# Reading a nanobody interface with a DUF4258 protein

## The starting design and its site

The starting design is a nanobody that sits against a DUF4258 domain-containing protein from Methanolobus, mainly through its CDR3 loop. All structures and outcomes here come from computation, and none has been tested in the laboratory.

Target: MGKSDLKHIQDMIIQDKFIVSDHARTRMFQRNVTTDELIKAVNNSSIIEEYPDDRPCPSVLLLGFVNNEAFHVVVADCTDHARIITVYYPAKDKWIENKIRVDDK

Starting nanobody: QVQLVESGGGSVQAGGSLRLSCAASGTIDNINAMGWFRQAPGKEREGVAALTTGDGKTYYADSVKGRFTVSLDNAKNTVYLQMNSLKPEDTALYYCAASFIALSYYRDPELYGYWGQGTQVTVSA

Here is the predicted structure of the unmutated complex.
Amino acid sequence: MGKSDLKHIQDMIIQDKFIVSDHARTRMFQRNVTTDELIKAVNNSSIIEEYPDDRPCPSVLLLGFVNNEAFHVVVADCTDHARIITVYYPAKDKWIENKIRVDDK
Amino acid sequence: QVQLVESGGGSVQAGGSLRLSCAASGTIDNINAMGWFRQAPGKEREGVAALTTGDGKTYYADSVKGRFTVSLDNAKNTVYLQMNSLKPEDTALYYCAASFIALSYYRDPELYGYWGQGTQVTVSA
């Protein structure tokens, strides 16, 4: 298996082969983001960072959109299912164009 | 579920040293990074130091480089923050945090899914 594959992740999400972590569920509730909105965000997303050393499964940072707002989703690709690790709206002082990290000092 | 328990905080005079500990328990196989954040009264929480568990890379805020050292004891699943040459401006509530992703981006609290309760460090002049 190559590293993470966006189409494979999206296929798993469409087929309901995914788990939302307790952390991600809490974040979605606090931000009034529904599961349907999460699914739509992933389905219209791009990979902006990869974390191949994540365990037990490699993960990616996706840039998608909720109600036309840029939305970040960290998804683990566990081959036979996906795990939604965390979600958030990117802060403008931390991200250039919602996809490039501002350098650390 | 991961639980993080900090210890080692306290009061010390400027120039002194403290060592903070953060013991991780639970489903810790998912952790790829651990870090330390701090928050002084009236200020935003800031990243202090972090390490990636796979390759042992460490990251430090400029304000603590050369004074603080982060390390990991894999056998005890415990991360340490050795704080030397402490200054009054290091006074803060120190939090341990754990992330499911490997981090070159240690300062982004959004990437940390689990947090400890914090341990107070007070440095008097």

Residues are numbered sequentially along each chain, without an antibody numbering scheme.

In CDR3, Phe100 rests on target Ile85, Ile101 on target Tyr51 and Asp54, and Tyr105 on target Glu49 and Arg101. Binder Asp108 forms a salt bridge with target Arg101, and binder Glu110 with the target's helical Arg27 and Arg31. Asn32 in CDR1 and Thr53 in CDR2 meet the target loop around Arg55, while framework Gln1 hydrogen-bonds to target Asp22.

Every replacement is in the binder, and each design is made from and compared with the best design so far.

## CDR1 and CDR3 against the target's strands and loop

What follows from changing asparagine 30 to arginine, isoleucine 101 to valine and alanine 102 to serine?

Prediction: The trio stabilizes the complex and is kept. Arg30 reaches target Pro56, which asparagine only grazed, although it nears the positive target Arg83. Val101 retains target Tyr51 and trades Asp54 for Val74. Ser102 keeps the backbone hydrogen bond to target Asp54 and adds a side-chain bond, a natural pairing of hydroxyl and carboxylate. Their separate contributions are unknown.

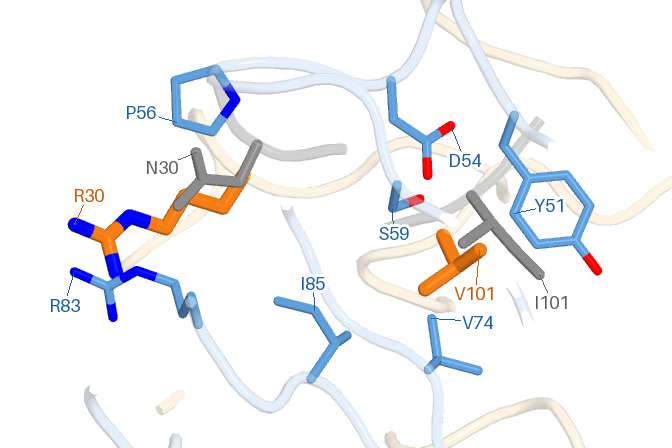
Isoleucine 101 to valine and asparagine 30 to arginine near target Tyr51, Pro56, Val74 and Arg83, with old side chains gray, new ones orange and target residues blue. Dashes in these pictures mark polar contacts in a single prediction; the text goes by what most predictions agree on, which may be fewer bonds.

How does glycine 113 to alanine, in CDR3, fare?

Prediction: Stability stays about the same, so glycine remains. The added methyl settles against target His23, and binder Tyr106 meets target Asp104, but these contacts apparently add little.

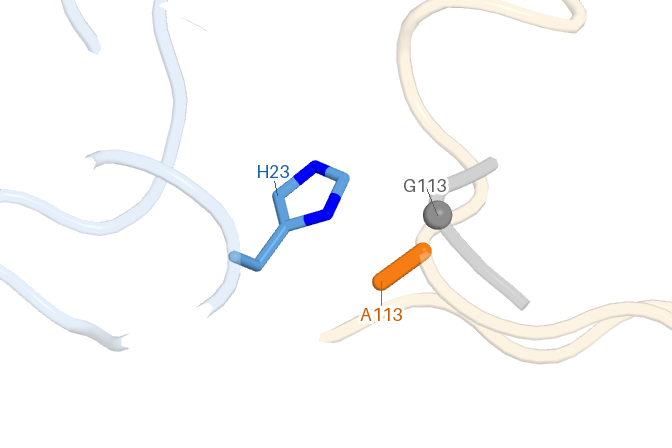
Glycine 113 to alanine beside target His23.

What about phenylalanine 100 to glutamate, also in CDR3?

Prediction: The complex is greatly stabilized, and Glu100 carries forward. Like the ring before it, glutamate lies against target Ile85, but it also forms a salt bridge with target Arg83. That pairing probably explains the gain, which comes despite binder Thr53 losing its hydrogen bond to target Arg55.

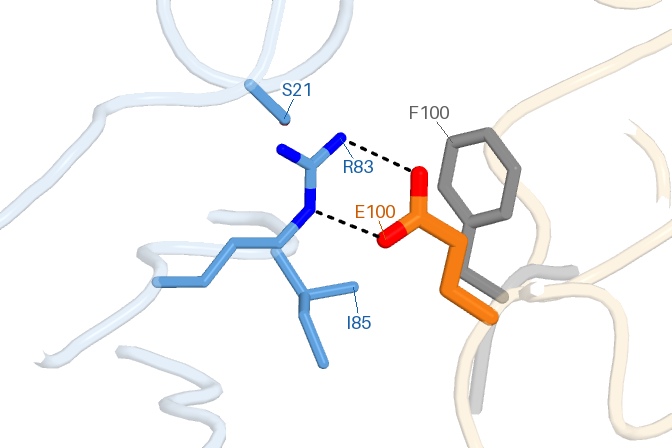
Phenylalanine 100 to glutamate with target Ser21, Arg83 and Ile85.

What happens with arginine 30 to leucine, aspartate 108 to serine and glycine 113 to alanine?

Prediction: Together they destabilize the complex and are dropped. Leu30 keeps target Pro56 but leaves Arg83, and Ala113 again meets target His23. Ser108 offers target Arg101 a hydrogen bond in place of a salt bridge, while binder Glu110 loses its bridges to target Arg27 and Arg31. Weaker charge pairing is a plausible cause.

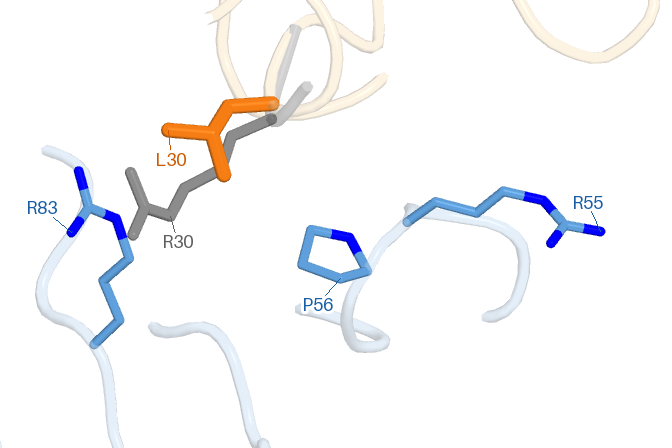
Arginine 30 to leucine near target Arg55, Pro56 and Arg83.

And aspartate 29 to tyrosine, leucine 103 to serine and glycine 113 to alanine?

Prediction: This combination stabilizes the complex and becomes the best design so far. Tyr29 lies on target Pro56, which aspartate only brushed; aromatic rings often stack well on proline. Ser103 touches target Tyr51, whereas leucine had no lasting partner. Ala113 meets target His23, but it changed little alone earlier, so the other replacements may matter more.

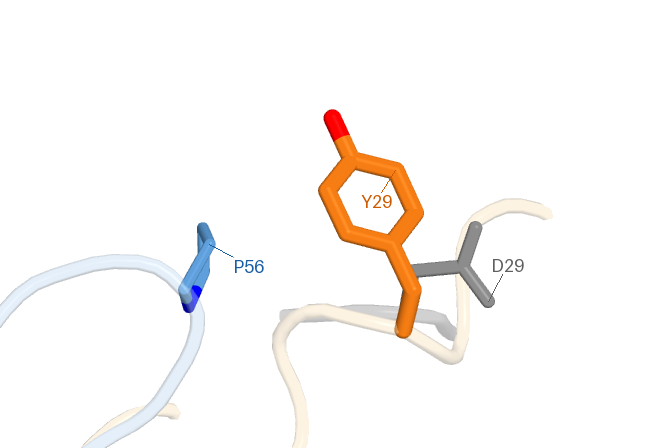
Aspartate 29 to tyrosine beside target Pro56.

## Position 30 and the neighboring loops

Does arginine 30 to lysine make a difference?

Prediction: It strongly destabilizes the complex, so arginine stays. Lys30 leaves target Pro56 and Arg83 for a salt bridge with target Asp22, and the pose shifts. Binder Tyr29 loses target Pro56, and binder Glu100 loses target Ile85. Both side chains are positive, so arginine's broad, flat tip may be what suits this spot.

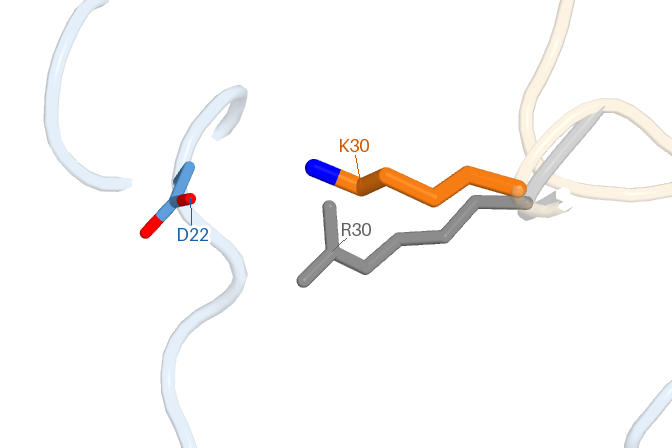
Arginine 30 to lysine near target Asp22, with the old binder laid onto the new pose.

What comes of arginine 30 to asparagine, tyrosine 105 to arginine and tyrosine 112 to arginine?

Prediction: The complex is severely destabilized, and the set is discarded. No reliable pose emerges, so new contacts cannot be read. Arg30 had rested on target Pro56 and Arg83, Tyr105 on target Arg101 and Asp104, and Tyr112 had skimmed target His23 and Arg27. The new arginines could be repelled by the target's own.

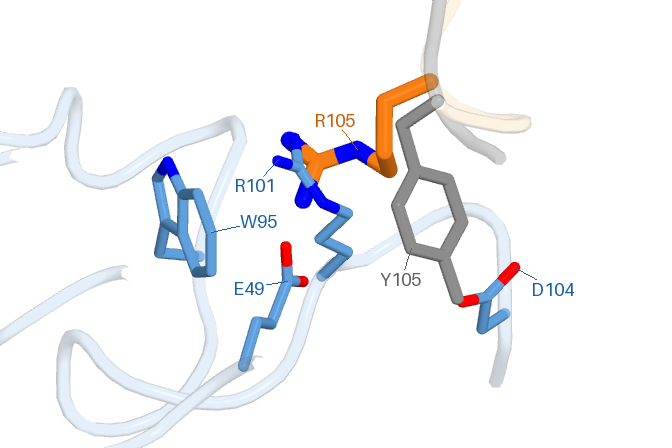
Tyrosine 105 to arginine, laid onto the earlier pose, with target Glu49, Trp95, Arg101 and Asp104.

How does the complex respond to threonine 52 to asparagine, in CDR2?

Prediction: It is neither clearly stabilized nor destabilized, and threonine is retained. Neither side chain makes lasting contact with the target, which fits the lack of effect.

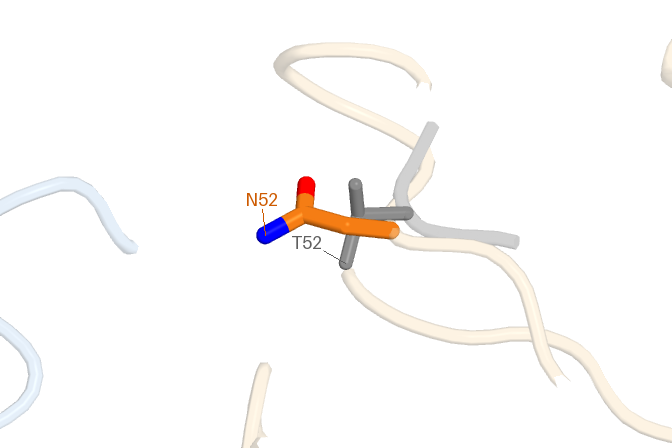
Threonine 52 to asparagine, with no target residue close enough to draw.

## CDR3 and the target's arginines

What does glutamate 110 to leucine do?

Prediction: It destabilizes the complex sharply and is not kept. Glu110 held target Arg27 through a salt bridge and a backbone hydrogen bond while leaning on target Tyr88. With leucine, no dependable pose is found. A hydrocarbon side chain cannot pair with arginine's charge, which likely accounts for the loss.

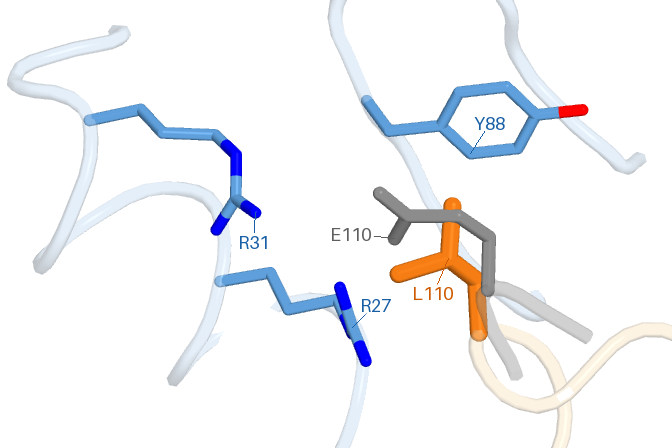
Glutamate 110 to leucine with target Arg27, Arg31 and Tyr88.

How about glutamate 100 to tyrosine?

Prediction: A large destabilization follows, so glutamate stays. The binder's placement becomes uncertain. Tyrosine might cover target Ile85, but it cannot replace the salt bridge to target Arg83. Phenylalanine also fared far worse than glutamate here, suggesting that negative charge matters more than an aromatic surface.

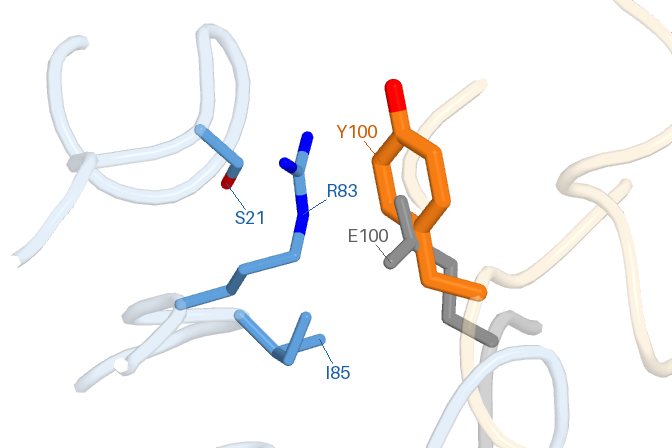
Glutamate 100 to tyrosine with target Ser21, Arg83 and Ile85.

What results from glutamate 100 to isoleucine, tyrosine 105 to threonine and aspartate 108 to tryptophan?

Prediction: These heavily destabilize the complex and are set aside. There is no trustworthy pose to inspect. The replacements remove the acids paired with target Arg83 and Arg101, along with the ring lying on target Arg101 and Asp104. Any of these losses could contribute.

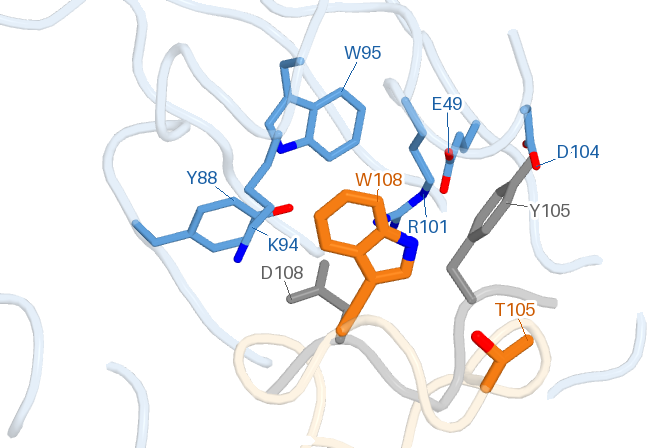
Aspartate 108 to tryptophan and tyrosine 105 to threonine, laid onto the earlier pose, near target Glu49, Tyr88, Arg101 and Asp104.

## Around the rim of the interface

What is the effect of arginine 30 to tyrosine, asparagine 32 to serine and tyrosine 112 to tryptophan?

Prediction: The design destabilizes the complex considerably and goes no further. Tyr30 still lies on target Pro56 and Arg83, and Trp112 only skims the target, as tyrosine did. Ser32 keeps the hydrogen bond to the backbone of target Arg55 but loses target Asp54. Binder Asp55 also nears target Asp53, a possible repulsion. These modest changes only partly explain so large a loss.

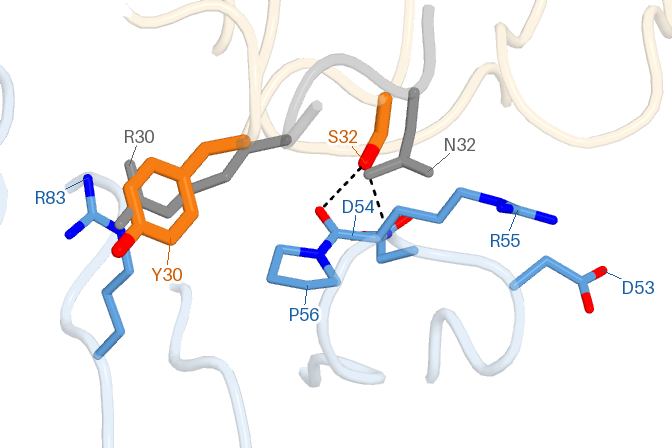
Arginine 30 to tyrosine and asparagine 32 to serine near target Asp53, Asp54, Arg55, Pro56 and Arg83.

How does serine 104 to lysine, in CDR3, turn out?

Prediction: Lysine stabilizes the complex and is adopted. Serine had no lasting partner, and Lys104 only just reaches target Asp104, so loose electrostatic attraction may help. Binder Asn32 gains contact with target Arg55, while binder Ser102 loses its side-chain bond to target Asp54.

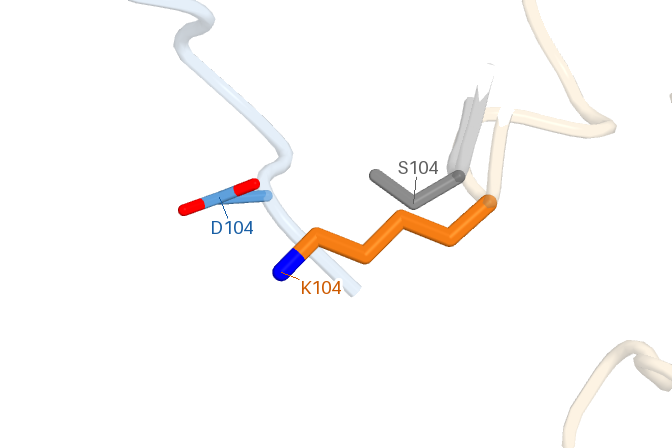
Serine 104 to lysine near target Asp104.

What about aspartate 55 to serine, tyrosine 106 to phenylalanine and proline 109 to glutamate?

Prediction: The complex gains stability, and all three carry forward. Positions 55 and 106 stay clear of the target, and Glu109, like proline, merely grazes target Arg27. The benefit may be indirect: binder Val101 now reaches target Ile85, and binder Ser102 recovers its side-chain bond to target Asp54.

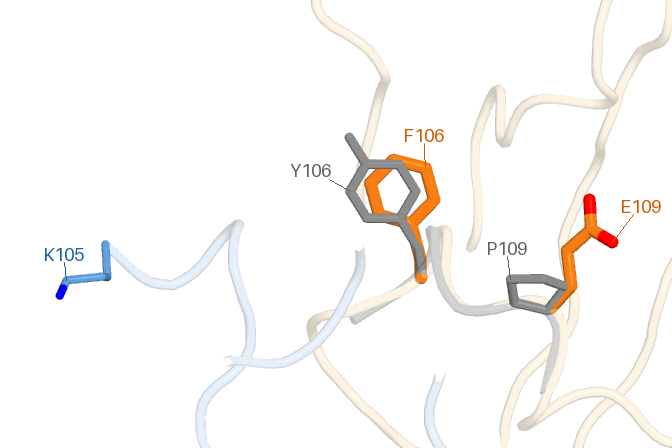
Proline 109 to glutamate and tyrosine 106 to phenylalanine, with target Lys105.

## The surface around target Glu49, Tyr51 and Pro56

What follows from serine 55 to aspartate, valine 101 to isoleucine and serine 103 to lysine?

Prediction: They greatly destabilize the complex and are not retained. Asp55 stays off the target, and Ile101 adds target Val74 to Tyr51 and Ile85. Lys103 keeps target Tyr51, hydrogen-bonds to it and forms a salt bridge with target Glu49, but also approaches the positive target Arg101. Repulsion or crowding may outweigh the added contacts, though no single cause is isolated.

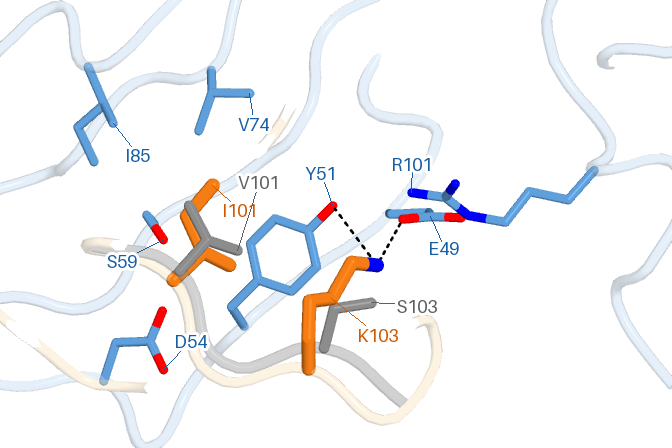
Valine 101 to isoleucine and serine 103 to lysine among target Glu49, Tyr51, Val74, Ile85 and Arg101.

How does tyrosine 105 to valine fare?

Prediction: Valine destabilizes the complex, so tyrosine stays. The ring spanned target Glu49, Arg101 and Asp104 and hydrogen-bonded to Asp104. Valine touches only Arg101, probably because it lacks both the reach and the hydroxyl.

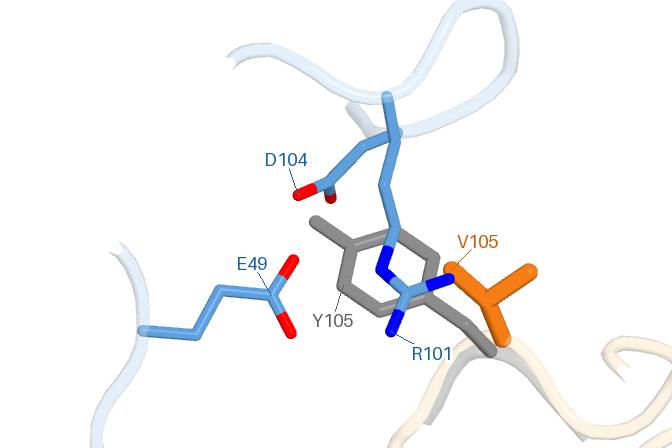
Tyrosine 105 to valine with target Glu49, Arg101 and Asp104.

And tyrosine 112 to aspartate, in CDR3?

Prediction: The complex loses a great deal of stability, and the replacement is dropped. Both residues only brush target His23 and Arg27, so direct contacts do not explain it. Binder Tyr105 loses target Glu49, hinting that Tyr112 supports the shape of CDR3.

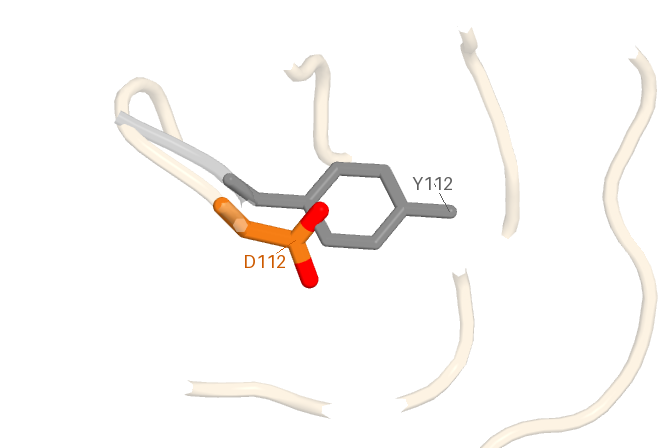
Tyrosine 112 to aspartate, with no target residue close enough to draw.

What happens on changing serine 103 to proline?

Prediction: This destabilizes the complex, and serine remains. Pro103 loses target Tyr51, and binder Lys104 takes over target Glu49 from binder Tyr105. Proline's constrained backbone may rearrange the loop.

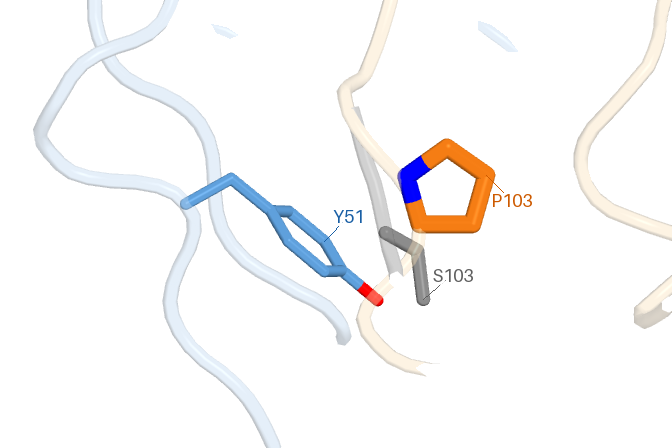
Serine 103 to proline beside target Tyr51.

What comes of tyrosine 29 to arginine, arginine 30 to lysine and serine 102 to threonine?

Prediction: The combination is destabilizing and is not kept. Both CDR1 positions lose target Pro56, although Lys30 stays against target Arg83. Thr102 preserves serine's bonds to target Asp54. Despite some new contacts elsewhere, binder Val101 loses target Ile85 and binder Tyr105 loses target Asp104. Uncovering the proline may contribute, as with lysine 30 earlier.

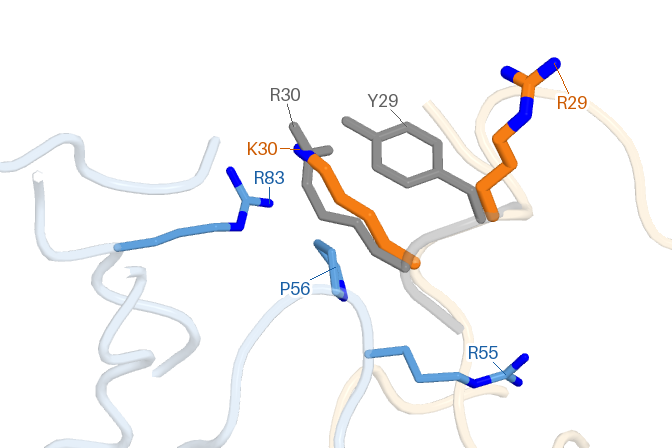
Arginine 30 to lysine and tyrosine 29 to arginine near target Arg55, Pro56 and Arg83.

## What this target wants

The best design overall is the one completed by Ser55, Phe106 and Glu109. It has a confidently modelled interface and is predicted to form a far more stable complex than the starting design.

Final nanobody: QVQLVESGGGSVQAGGSLRLSCAASGTIYRINAMGWFRQAPGKEREGVAALTTGSGKTYYADSVKGRFTVSLDNAKNTVYLQMNSLKPEDTALYYCAASEVSSKYFRDEELYAYWGQGTQVTVSA

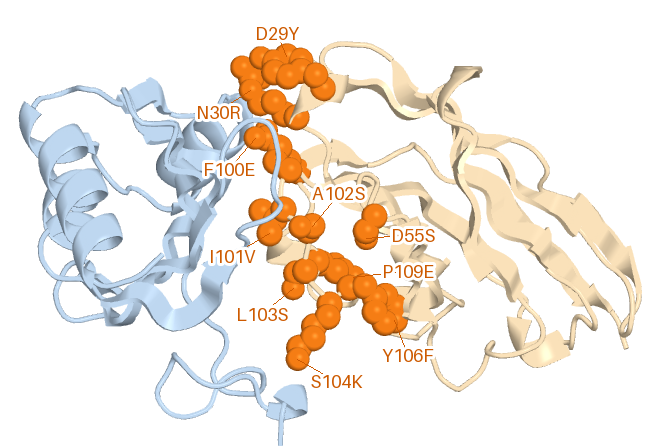
The final complex, with the target pale blue, the binder pale orange and side chains that differ from the start as orange spheres.

The predictions favor acidic side chains facing the target's arginines: Glu100 for Arg83, Glu110 for Arg27 and, on less direct evidence, Asp108 for Arg101.

They also favor broad side chains, with Tyr29 and Arg30 over target Pro56 and Tyr105 across target Glu49, Arg101 and Asp104. Compact Val101 and Ser103 against target Tyr51, and Ser102 bonded to target Asp54, belong to favorable combinations but are not shown to help individually. At the rim, Lys104 helps and Tyr112 is worth keeping despite their slight contact.

The predictions argue against hydrophobic or aromatic replacements for the paired glutamates, lysine at 30, proline at 103, valine at 105 and aspartate at 112. A new salt bridge deserves caution when it displaces existing packing or brings like charges together.